# Reading an antibody interface on a hemerythrin-like protein

The surface in question is built mostly from helices of a hemerythrin-like domain-containing protein from Acidihalobacter, and it is crowded with charge. Acidic Asp65, Asp66 and Glu67 lie near basic Arg70. Further along, Phe74 offers an aromatic face close to Asp114, while Arg110, Ile111, Ala113 and Ala117 form a mixed patch. Arg121, Asp122, Pro125 and Leu126 complete the site.

Target sequence: MNHFDQAFLGEHREMEARLEGLEELAGGGHWDKAAEIVARQKAHLVHHIDVEERIVYPAFETVADDEGRRTLAFLRKRHQELPVFFDELADAVAAHDHQDVQDTLQTLLRIVADHHATEERDVFPLFEPESRLQAVGERAASELEGAV

The binder is an antibody Fv. In the starting model, the heavy-chain covers the Asp65–Glu67 and Arg121–Leu126 ends, and the light-chain covers much of the ground between. Residues are numbered sequentially along each chain, not by an antibody scheme.

First parent sequence: VH: EVKLHQSGAELVNPGASVKISCKAPGYSFFGNIIEWVKQRPGHGLEWIGEIRPVTGNTNYNEKFKDKATFTADTSSNTAYMQLSSLTSDDSAVYYCAKSWGAYWGQGTTVTVSS VL: DIELTQSPSSMYASLGERVTITCKASQDILGKLNWFQQKPGKSPKTLIYHNYNLNDGVPSRFSGSGSGQDYSLIISSLEFEDMGIYYCLQEFLLRWTFGGGTKLELK

Structure prediction before any mutation:
């Protein structure tokens, strides 16, 4: 597994796992812990989006055909929407509203799953070793990992 | 502009195999996804699956995982679908499509003789 | 699998009429819905991708609307060349499923 895949797939799997764990925490009444996890995952999301928007997506765009650029437009729109869904989840957690957490979390999980799957099929393979984008992929991976 | 060209009609015996080609002129290093679709009168359209020719990665509809096999030859810009163990239920028009359906091939009619 | 239910299965319409064809998904598909037209003996032609976007060469009288589970294809003013069968197609989680089709015939 190359450095780009290790960094970006790792972040995707971590986000998915942390979000899936929130249903149990809220169901058990662990609201302070749930709030901490939502805030931390939003911070990771914002950093992840920033690296993709500044480095990954522009690099992909340099080699994309028209259909690829149209897929990218859809992915960018999703990036604008995702932080809003995290805010809705945070509000539901702060309200200690079990049903709203469940409903909001299920919607967010569907959005995240589809967004990650689309990036992993259509975008990330172009940053593999021996590709024109290998060097840019290494820079993106280092920037992603550099957040503390 | 990309257009997809498929191989010609096939008349085949039950139990045989057939290999349908889908050629896209001007492939780039940007990976295209090639989708495969089956159309029968009265049964609508069915997604068979997809391949990314540059990597060889495939994703099959479970209904077709034991029926269809996708391959690609990037040097000729051609994707292939092999259908095995043919029965009358496999008689259909088969299409390839690029990406989200930006372009569709002209279709390949497969007829399995009785 | 996500099921798509198109309505109506067939219809007659007059030239110049506004035509609406609906597609209901069994689950929220997040706007990953496409519309295509197929004429007898011809390959499909994609009209709308990702619900709102016209494919190249498609007349502006075609548009998509909706979100979540409920989507519509709209032809603002029907022309003779618009006769054919219309299908919706969804791509959520990289899996394609199709609607059953809507046959549009001139009244």
């Amino acid at each position: 597994m190359n450095h780009f895949d290790q960094a970006f797939l790792g972040e995707h799997r971590e986000m998915e796992a942390r979000l899936e764990g929130l249903e149990e925490l809220a169901g058990g009444g662990h609201w302070d812990k749930a709030a901490e996890i939502v805030a931390r995952q939003k911070a990771h999301l914002v950093h992840h989006i920033d690296v993709e928007e500044r480095i990954v997506y522009p690099a992909f765009e340099t080699v994309a055909d028209d259909e690829g650029r149209r897929t990218l437009a859809f992915l960018r729109k999703r990036h604008q929407e995702l932080p809003v869904f995290f805010d809705e989840l945070a509000d539901a957690v702060a309200a200690h509203d079990h049903q709203d957490v469940q409903d909001t979390l299920q919607t967010l999980l569907r959005i995240v799953a589809d967004h990650h799957a689309t990036e992993e099929r259509d975008v990330f393979p172009l940053f593999e070793p021996e590709s024109r984008l290998q060097a840019v992929g290494e820079r993106a991976a280092s920037e992603l990992e550099g957040a503390v | 502009e990309v257009k997809l060209h498929q191989s010609g009609a096939e008349l085949v015996n039950p139990g045989a195999s057939v290999k349908i080609s889908c050629k896209a002129p001007g492939y780039s290093f940007f990976g295209n996804i090639i989708e495969w679709v089956k159309q029968r009168p009265g049964h609508g359209l069915e997604w068979i699956g997809e391949i990314r020719p540059v990597t060889g990665n495939t994703n099959y509809n479970e209904k077709f995982k034991d029926k269809a096999t996708f391959t690609a030859d990037t040097s000729s810009n051609t994707a292939y679908m092999q259908l095995s163990s043919l029965t009358s239920d496999d008689s259909a028009v088969y299409y390839c499509a690029k990406s989200w359906g930006a372009y569709w091939g002209q279709g390949t009619t497969v007829t399995v003789s009785s | 699998d996500i099921e798509l239910t198109q309505s109506p299965s067939s219809m007659y319409a007059s030239l110049g009429e506004r035509v609406t064809i609906t597609c209901k998904a069994s689950q929220d598909i997040l706007g990953k819905l496409n519309w295509f037209q197929q004429k007898p003996g011809k390959s499909p032609k994609t009209l709308i991708y990702h619900n709102y976007n016209l494919n190249d060469g498609v007349p502006s009288r075609f548009s998509g609307s909706g979100s979540g589970q409920d989507y519509s294809l709209i032809i603002s003013s029907l022309e003779f060349e618009d006769m054919g069968i219309y299908y919706c197609l969804q791509e959520f989680l990289l899996r394609w499923t199709f609607g059953g089709g809507t046959k549009l015939e001139l009244k």

The structures are computer models, and every effect on binding described here comes from a calculated score, not a laboratory test. Each design is compared with the parent sequence, meaning the best one so far.

## Heavy-chain N32E

Asn32 sits in CDR-H1, at the edge of the interface. What follows if it becomes glutamate?

The swap is predicted to be strongly damaging, so the parent sequence stays. Asn32 only grazes the target's Asp65; Glu32 places a second negative charge beside it. Heavy-chain Lys98 also loses its salt bridge with target Glu67, although Arg52 gains packing on Pro125. Repulsion between like charges is a likely reason.

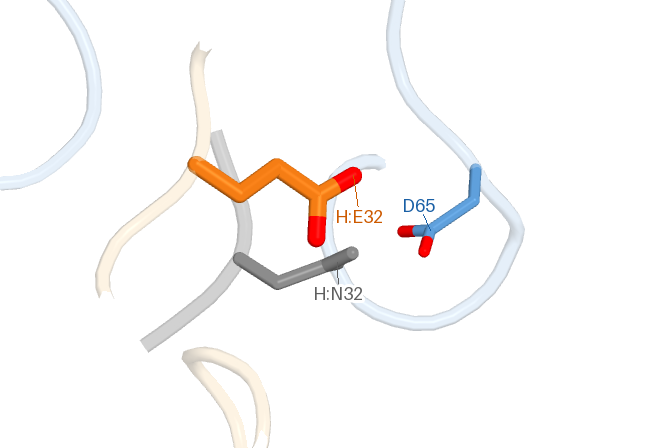
Close-up of heavy-chain N32E beside target Asp65, with the old side chain gray, the new one orange and the target residue blue. In every panel, a dashed line is a polar contact in that particular model; the text goes by what most predictions agree on, which may be fewer bonds.

## Heavy-chain S28K with light-chain L94V

One swap puts a long, charged side chain in CDR-H1; the other trims a greasy one in CDR-L3. How does the pair fare?

Predicted binding is reduced, and the parent sequence is kept. Ser28 has a slight contact with target Val63, whereas Lys28 finds no lasting partner. Leu94 packs on Ala117, Thr118 and Arg121; the smaller Val94 keeps only the first and last. Elsewhere, heavy-chain Arg52 trades its salt bridge with Asp122 for packing on Pro125, and Ala102 leaves Glu67. Lost side-chain bulk may contribute, but the two swaps cannot be separated.

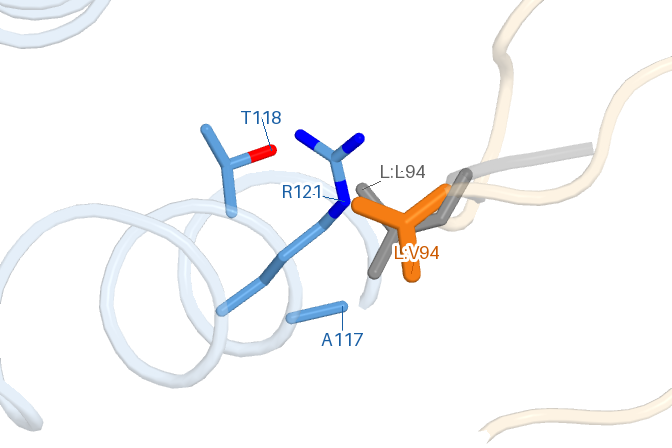
Close-up of light-chain L94V with target Ala117, Thr118 and Arg121.

## Light-chain D28G with Y49S

Asp28 is in CDR-L1, and Tyr49 is a framework residue next to CDR-L2. Can both become small?

By the score this design is far inferior, and it is not carried forward. In the parent sequence, the backbone of Asp28 hydrogen-bonds to target Arg110, while Tyr49 packs on Arg70 and hydrogen-bonds to it. The model gives no dependable placement for the variant, so its new contacts cannot be read. Serine is too small to replace tyrosine's broad ring, which may explain part of the loss.

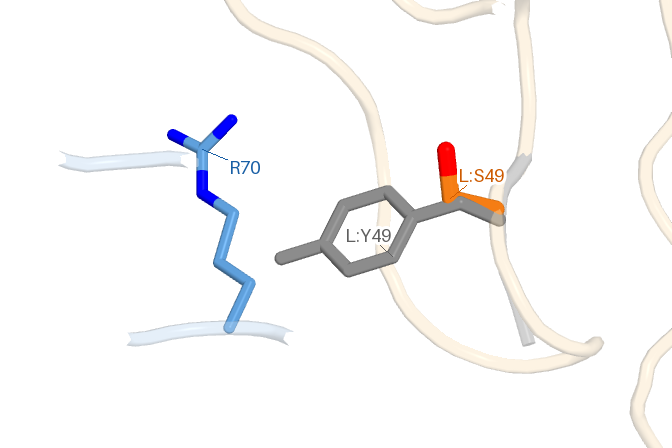
Close-up of light-chain Y49S laid onto the earlier design's pose, with target Arg70.

## Heavy-chain Y103F with light-chain Y49R

Here Tyr103, in CDR-H3, loses its hydroxyl, and light-chain Tyr49 becomes a long, positive arginine. Is that a fair exchange?

The pair is expected to hurt badly, leaving the parent sequence unchanged. Tyr103 has only a marginal contact with target Glu67, but Tyr49 both packs on and hydrogen-bonds to Arg70. The variant's placement is too uncertain to show what replaces them. Arginine facing arginine is an unfavorable match in charge, a plausible but unisolated cause.

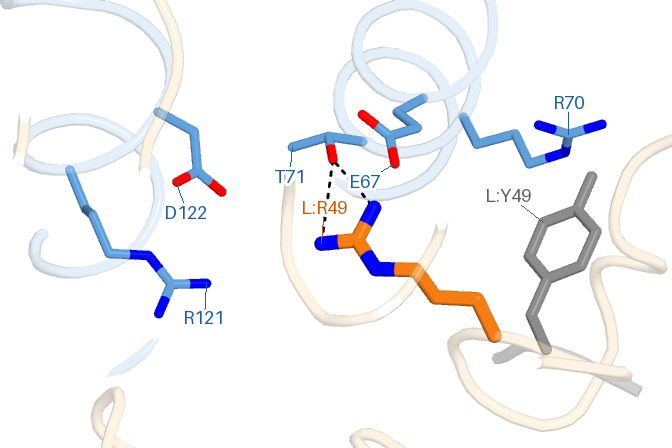
Close-up of light-chain Y49R with target Glu67, Arg70, Thr71, Arg121 and Asp122.

## Heavy-chain F30A with light-chain K32R

Phe30 is a large aromatic in CDR-H1; Lys32 is a positive residue in CDR-L1. What happens when the first shrinks and the second keeps its charge in a different form?

Predicted binding is improved, and this design becomes the parent sequence. Ala30 gives up Phe30's packing on target Val63 and Leu126. Arg32 retains everything Lys32 had: packing on Phe74 and Asp114, a salt bridge with Asp114 and a hydrogen bond to Thr118. Heavy-chain Arg52 also packs on Pro125. These contacts do not clearly explain the gain, nor show which swap supplies it.

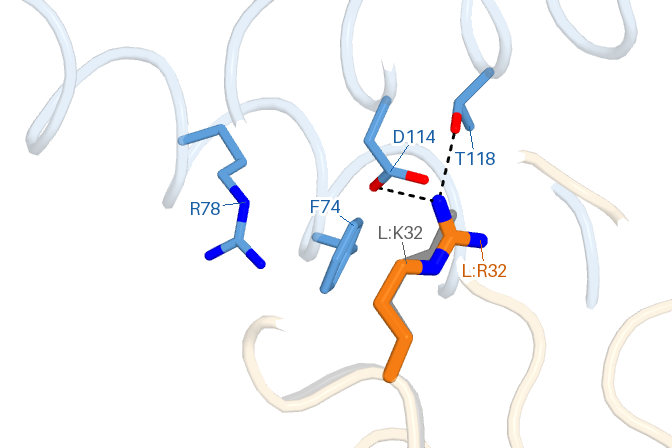
Close-up of light-chain K32R with target Phe74, Arg78, Asp114 and Thr118.

## Heavy-chain V54R

Val54, in CDR-H2, has no steady contact with the target. Could an arginine put the position to use?

The swap is predicted to be harmful, and the parent sequence remains in place. Arg54 does reach the target, packing on Glu128 and forming a salt bridge with it. Meanwhile, the side chain of heavy-chain Arg52 loses its hydrogen bond to the backbone of Arg121. The new salt bridge apparently does not repay what is disturbed nearby.

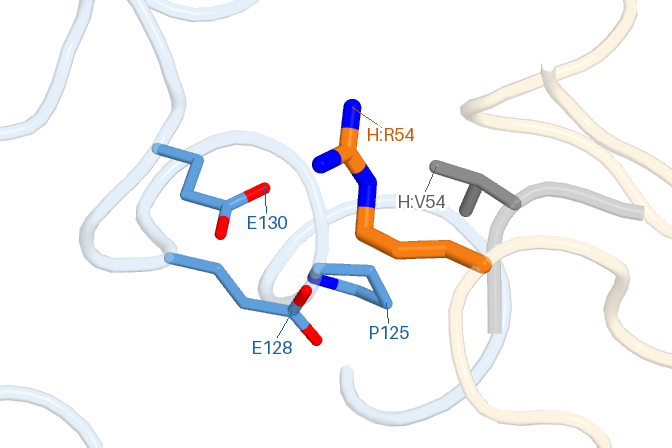
Close-up of heavy-chain V54R with target Pro125, Glu128 and Glu130.

## Heavy-chain S99D

Ser99 is a small polar residue in CDR-H3. Does an acid serve as well there?

No: the design is predicted to be much worse, and the parent sequence stands. Ser99 packs on target Glu67. Asp99 still does, but now sets negative against negative, and neighboring Lys98 loses its salt bridge with that same glutamate. Charge repulsion is the simplest inference.

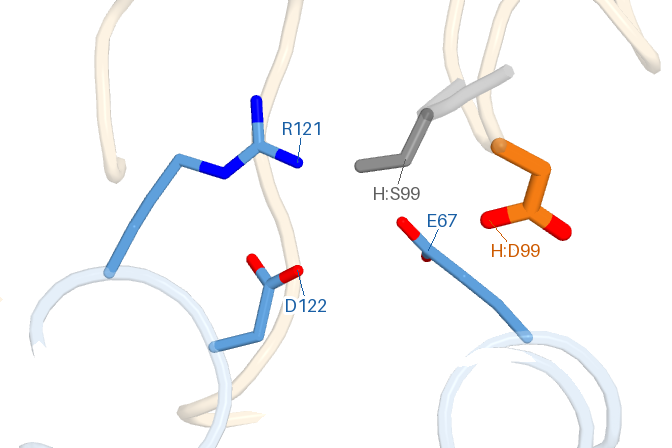
Close-up of heavy-chain S99D with target Glu67, Arg121 and Asp122.

## Light-chain L94E

Leu94 returns, this time alone and with a charged replacement. Might a glutamate do well in CDR-L3, near a target arginine?

It is predicted to be severely damaging, so nothing is carried forward. Leu94 packs on Ala117 and Arg121 in the current parent sequence. With Glu94 the model offers no trustworthy arrangement, and no salt bridge to Arg121 can be claimed. Placing a charge where a greasy side chain meets Ala117 probably costs more than the nearby arginine could return.

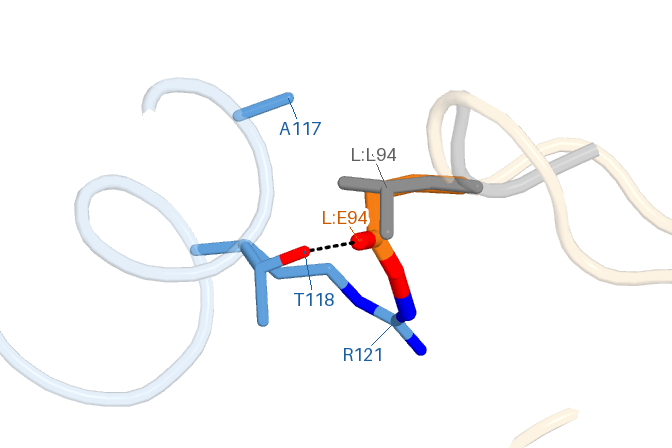
Close-up of light-chain L94E with target Ala117, Thr118 and Arg121.

## Heavy-chain W100Q

Trp100 is the bulkiest side chain of CDR-H3 at this interface. What if a smaller, polar glutamine takes its place?

The swap is predicted to be advantageous and enters the parent sequence. Trp100 packs on target Glu67 and Arg70; Gln100 instead hydrogen-bonds to Thr71. Heavy-chain Arg52 gains a side-chain hydrogen bond to the backbone of Asp122, while light-chain Tyr49 keeps its packing on Arg70 but loses its hydrogen bond. A polar side chain may simply suit this polar, charged patch better.

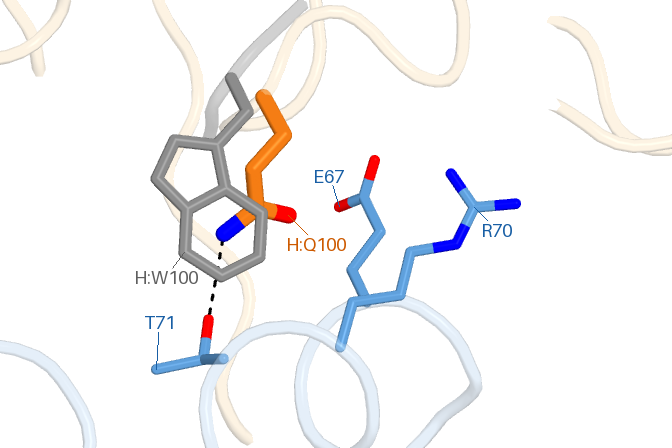
Close-up of heavy-chain W100Q with target Glu67, Arg70 and Thr71.

## Heavy-chain E50V with light-chain L30F

Glu50, in CDR-H2, forms a salt bridge with target Arg121. Leu30, in CDR-L1, packs on Arg110 and Ile111. What does the model make of replacing both?

This design is superior by the score and becomes the parent sequence. Val50 hardly contacts Arg121, so that salt bridge is gone. Phe30 keeps Leu30's packing and its backbone hydrogen bond to Arg78, and adds packing on Thr107. Heavy-chain Ser99 gains packing and hydrogen bonds on Glu67, although Arg52 loses its salt bridge with Asp122, Ala102 its packing on Glu67, and light-chain Arg32 its packing on Asp114. The larger aromatic ring may help, but neither swap is tested alone.

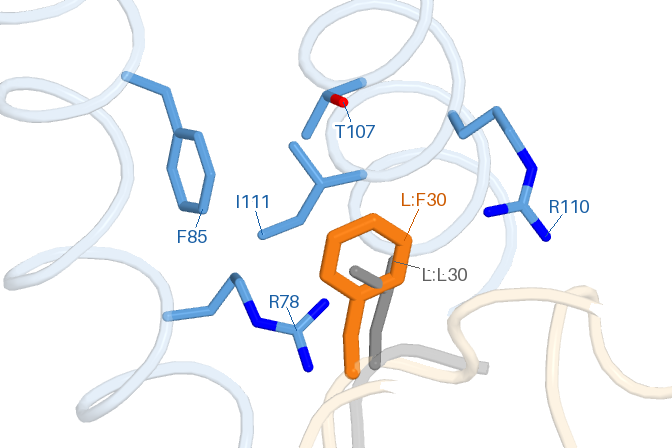
Close-up of light-chain L30F with target Arg78, Phe85, Thr107, Arg110 and Ile111.

## Heavy-chain A30P

Position 30 of CDR-H1 now holds alanine. Does proline change the picture?

The swap is tolerated: predicted binding is essentially unchanged, and the parent sequence is retained. Ala30 only brushes target Leu126, while Pro30 packs on it. Against that, Lys98 loses its salt bridge with Asp65, and Ser99 loses its side-chain hydrogen bond to Glu67. Gains and losses seem to offset each other.

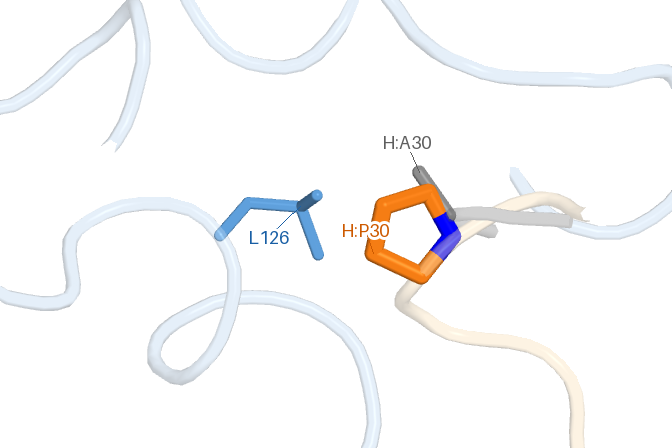
Close-up of heavy-chain A30P with target Leu126.

## Heavy-chain R52D

Arg52 is a long, positive residue in CDR-H2. Can a short, negative one stand in?

It is expected to hurt greatly, and the parent sequence holds. The side chain of Arg52 hydrogen-bonds to the backbone of target Arg121 and packs on Pro125. The variant has no reliably modelled pose. Aspartate, shorter and oppositely charged, is a poor substitute for that reach.

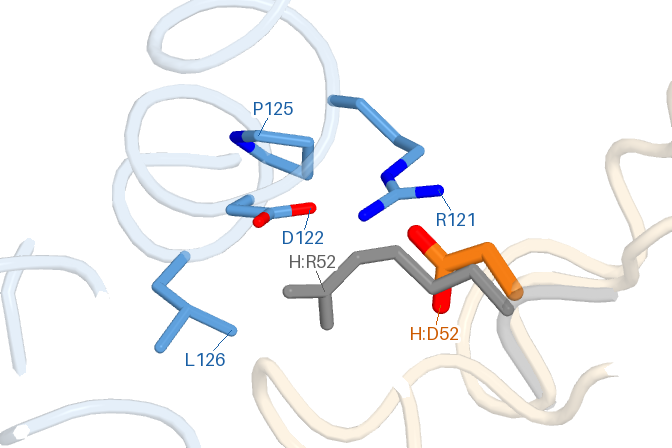
Close-up of heavy-chain R52D laid onto the earlier design's pose, with target Arg121, Asp122, Pro125 and Leu126.

## Heavy-chain R52E with A102Y

Glutamate is longer than aspartate, and here it comes with a tyrosine in place of Ala102 in CDR-H3. Does this combination fare differently?

It too is predicted to be heavily damaging, and the parent sequence is untouched. Arg52's contacts with Arg121 and Pro125 are again at stake, while Ala102 has only a faint contact with Arg70. The model cannot place the variant with confidence. Reversed charge at position 52 is a reasonable suspect, though the added tyrosine could share the blame.

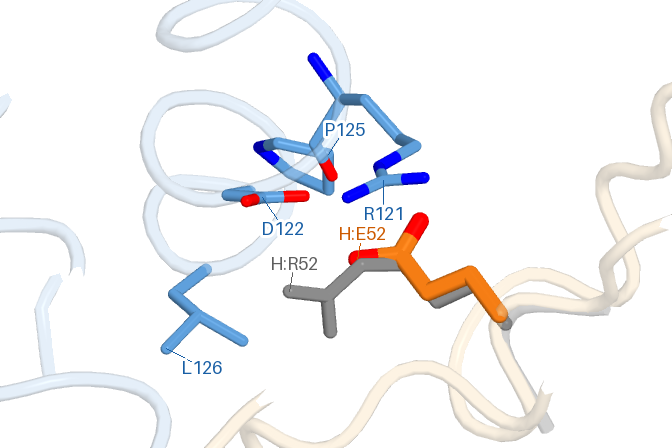
Close-up of heavy-chain R52E laid onto the earlier design's pose, with target Arg121, Asp122, Pro125 and Leu126.

## Heavy-chain V54K

Position 54 of CDR-H2 comes up again, now with lysine. Is a different positive side chain welcome?

Predicted binding is greatly reduced, so valine stays. The side chain of Lys54 does gain a hydrogen bond to the backbone of target Pro125. But Ser99 loses its packing on Glu67 and its side-chain hydrogen bond there. As with arginine, a new contact at the edge seems not to compensate for losses elsewhere.

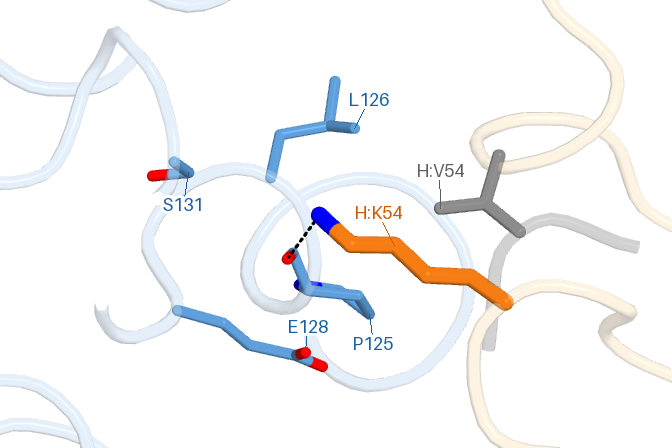
Close-up of heavy-chain V54K with target Pro125, Leu126, Glu128 and Ser131.

## Heavy-chain S99H with light-chain R32N

Now a bulkier ring replaces Ser99 in CDR-H3, and a shorter, neutral residue replaces Arg32 in CDR-L1. Do the contacts survive?

The pair is far inferior by the score and is set aside. His99 still packs on target Glu67 but loses Ser99's hydrogen bonds to Glu67 and Arg121. Asn32 still packs on Phe74 and hydrogen-bonds to Asp114, yet the salt bridge with Asp114 and the hydrogen bond to Thr118 disappear. Losing a positive charge opposite Asp114 may matter, but the effects remain entangled.

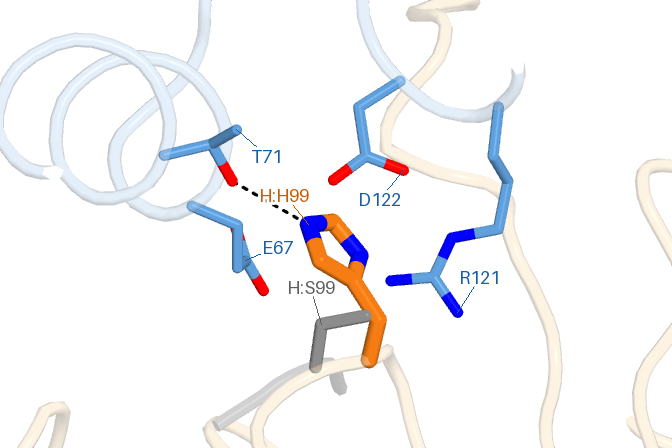
Close-up of heavy-chain S99H with target Glu67, Thr71, Arg121 and Asp122.

## Heavy-chain S28G with light-chain Y49R

Ser28 makes no steady contact in the current parent sequence; Tyr49 packs on target Arg70. What do glycine and arginine do in their places?

Together they are predicted to be very harmful, and the parent sequence is kept. Gly28 gains nothing steady, and neither does Arg49, so the packing on Arg70 is lost. The whole binder also settles in a different pose, which limits any residue-by-residue account. Like charges at Arg49 and Arg70 are one possible contributor.

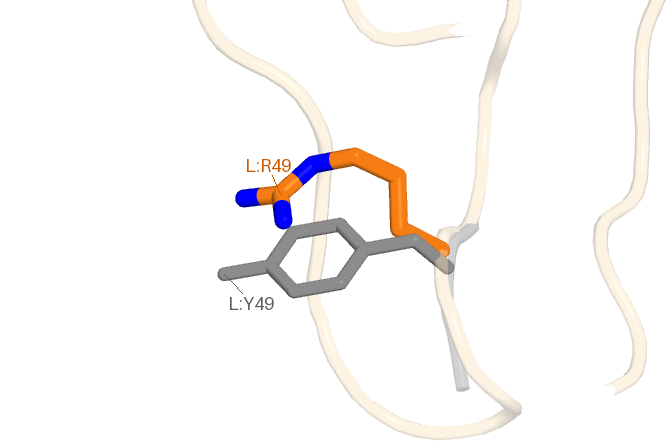
Close-up of light-chain Y49R, with the old binder laid onto the new pose and no target residue close enough to be drawn.

## The best design overall

The best design is the one reached with E50V and L30F. It carries heavy-chain F30A, E50V and W100Q and light-chain L30F and K32R, and is predicted to be far superior to the starting design.

Best sequence: VH: EVKLHQSGAELVNPGASVKISCKAPGYSFAGNIIEWVKQRPGHGLEWIGVIRPVTGNTNYNEKFKDKATFTADTSSNTAYMQLSSLTSDDSAVYYCAKSQGAYWGQGTTVTVSS VL: DIELTQSPSSMYASLGERVTITCKASQDIFGRLNWFQQKPGKSPKTLIYHNYNLNDGVPSRFSGSGSGQDYSLIISSLEFEDMGIYYCLQEFLLRWTFGGGTKLELK

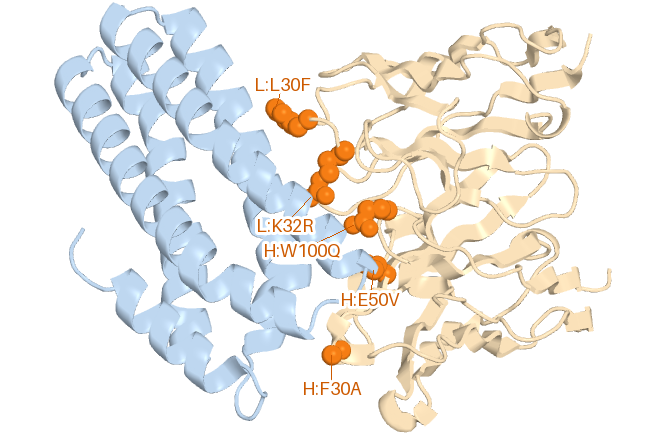
The whole final complex, target pale blue and binder pale orange, with the side chains that differ from the start as orange spheres.

## What this target wants from a binder

The predictions favor matching charge to each part of the surface. Near the target's Asp65 and Glu67, the heavy-chain does best with Lys98 and a small, uncharged Ser99; acids at positions 32 and 99 are predicted to be costly. At position 100, polar glutamine is preferred to tryptophan.

Heavy-chain position 52 favors a long, positive arginine that can reach Arg121 and Pro125. Acids fare badly there, although only aspartate is tested alone. Position 54 favors valine over lysine or arginine, even though both longer side chains find new contacts. Position 30 accepts alanine or proline equally.

On the light-chain, position 94 favors a greasy side chain: glutamate alone is strongly disfavored, and the evidence for leucine over valine comes from a pair. Tyr49 looks valuable against Arg70, since serine and arginine both accompany large losses, but always alongside another swap. Phe30 and a positive residue at position 32, near Asp114, belong to favored designs, again without isolated proof.

The broader lesson is that a new contact is not automatically a gain. The predictions favor keeping the central network intact over reaching for extra charge at the rim.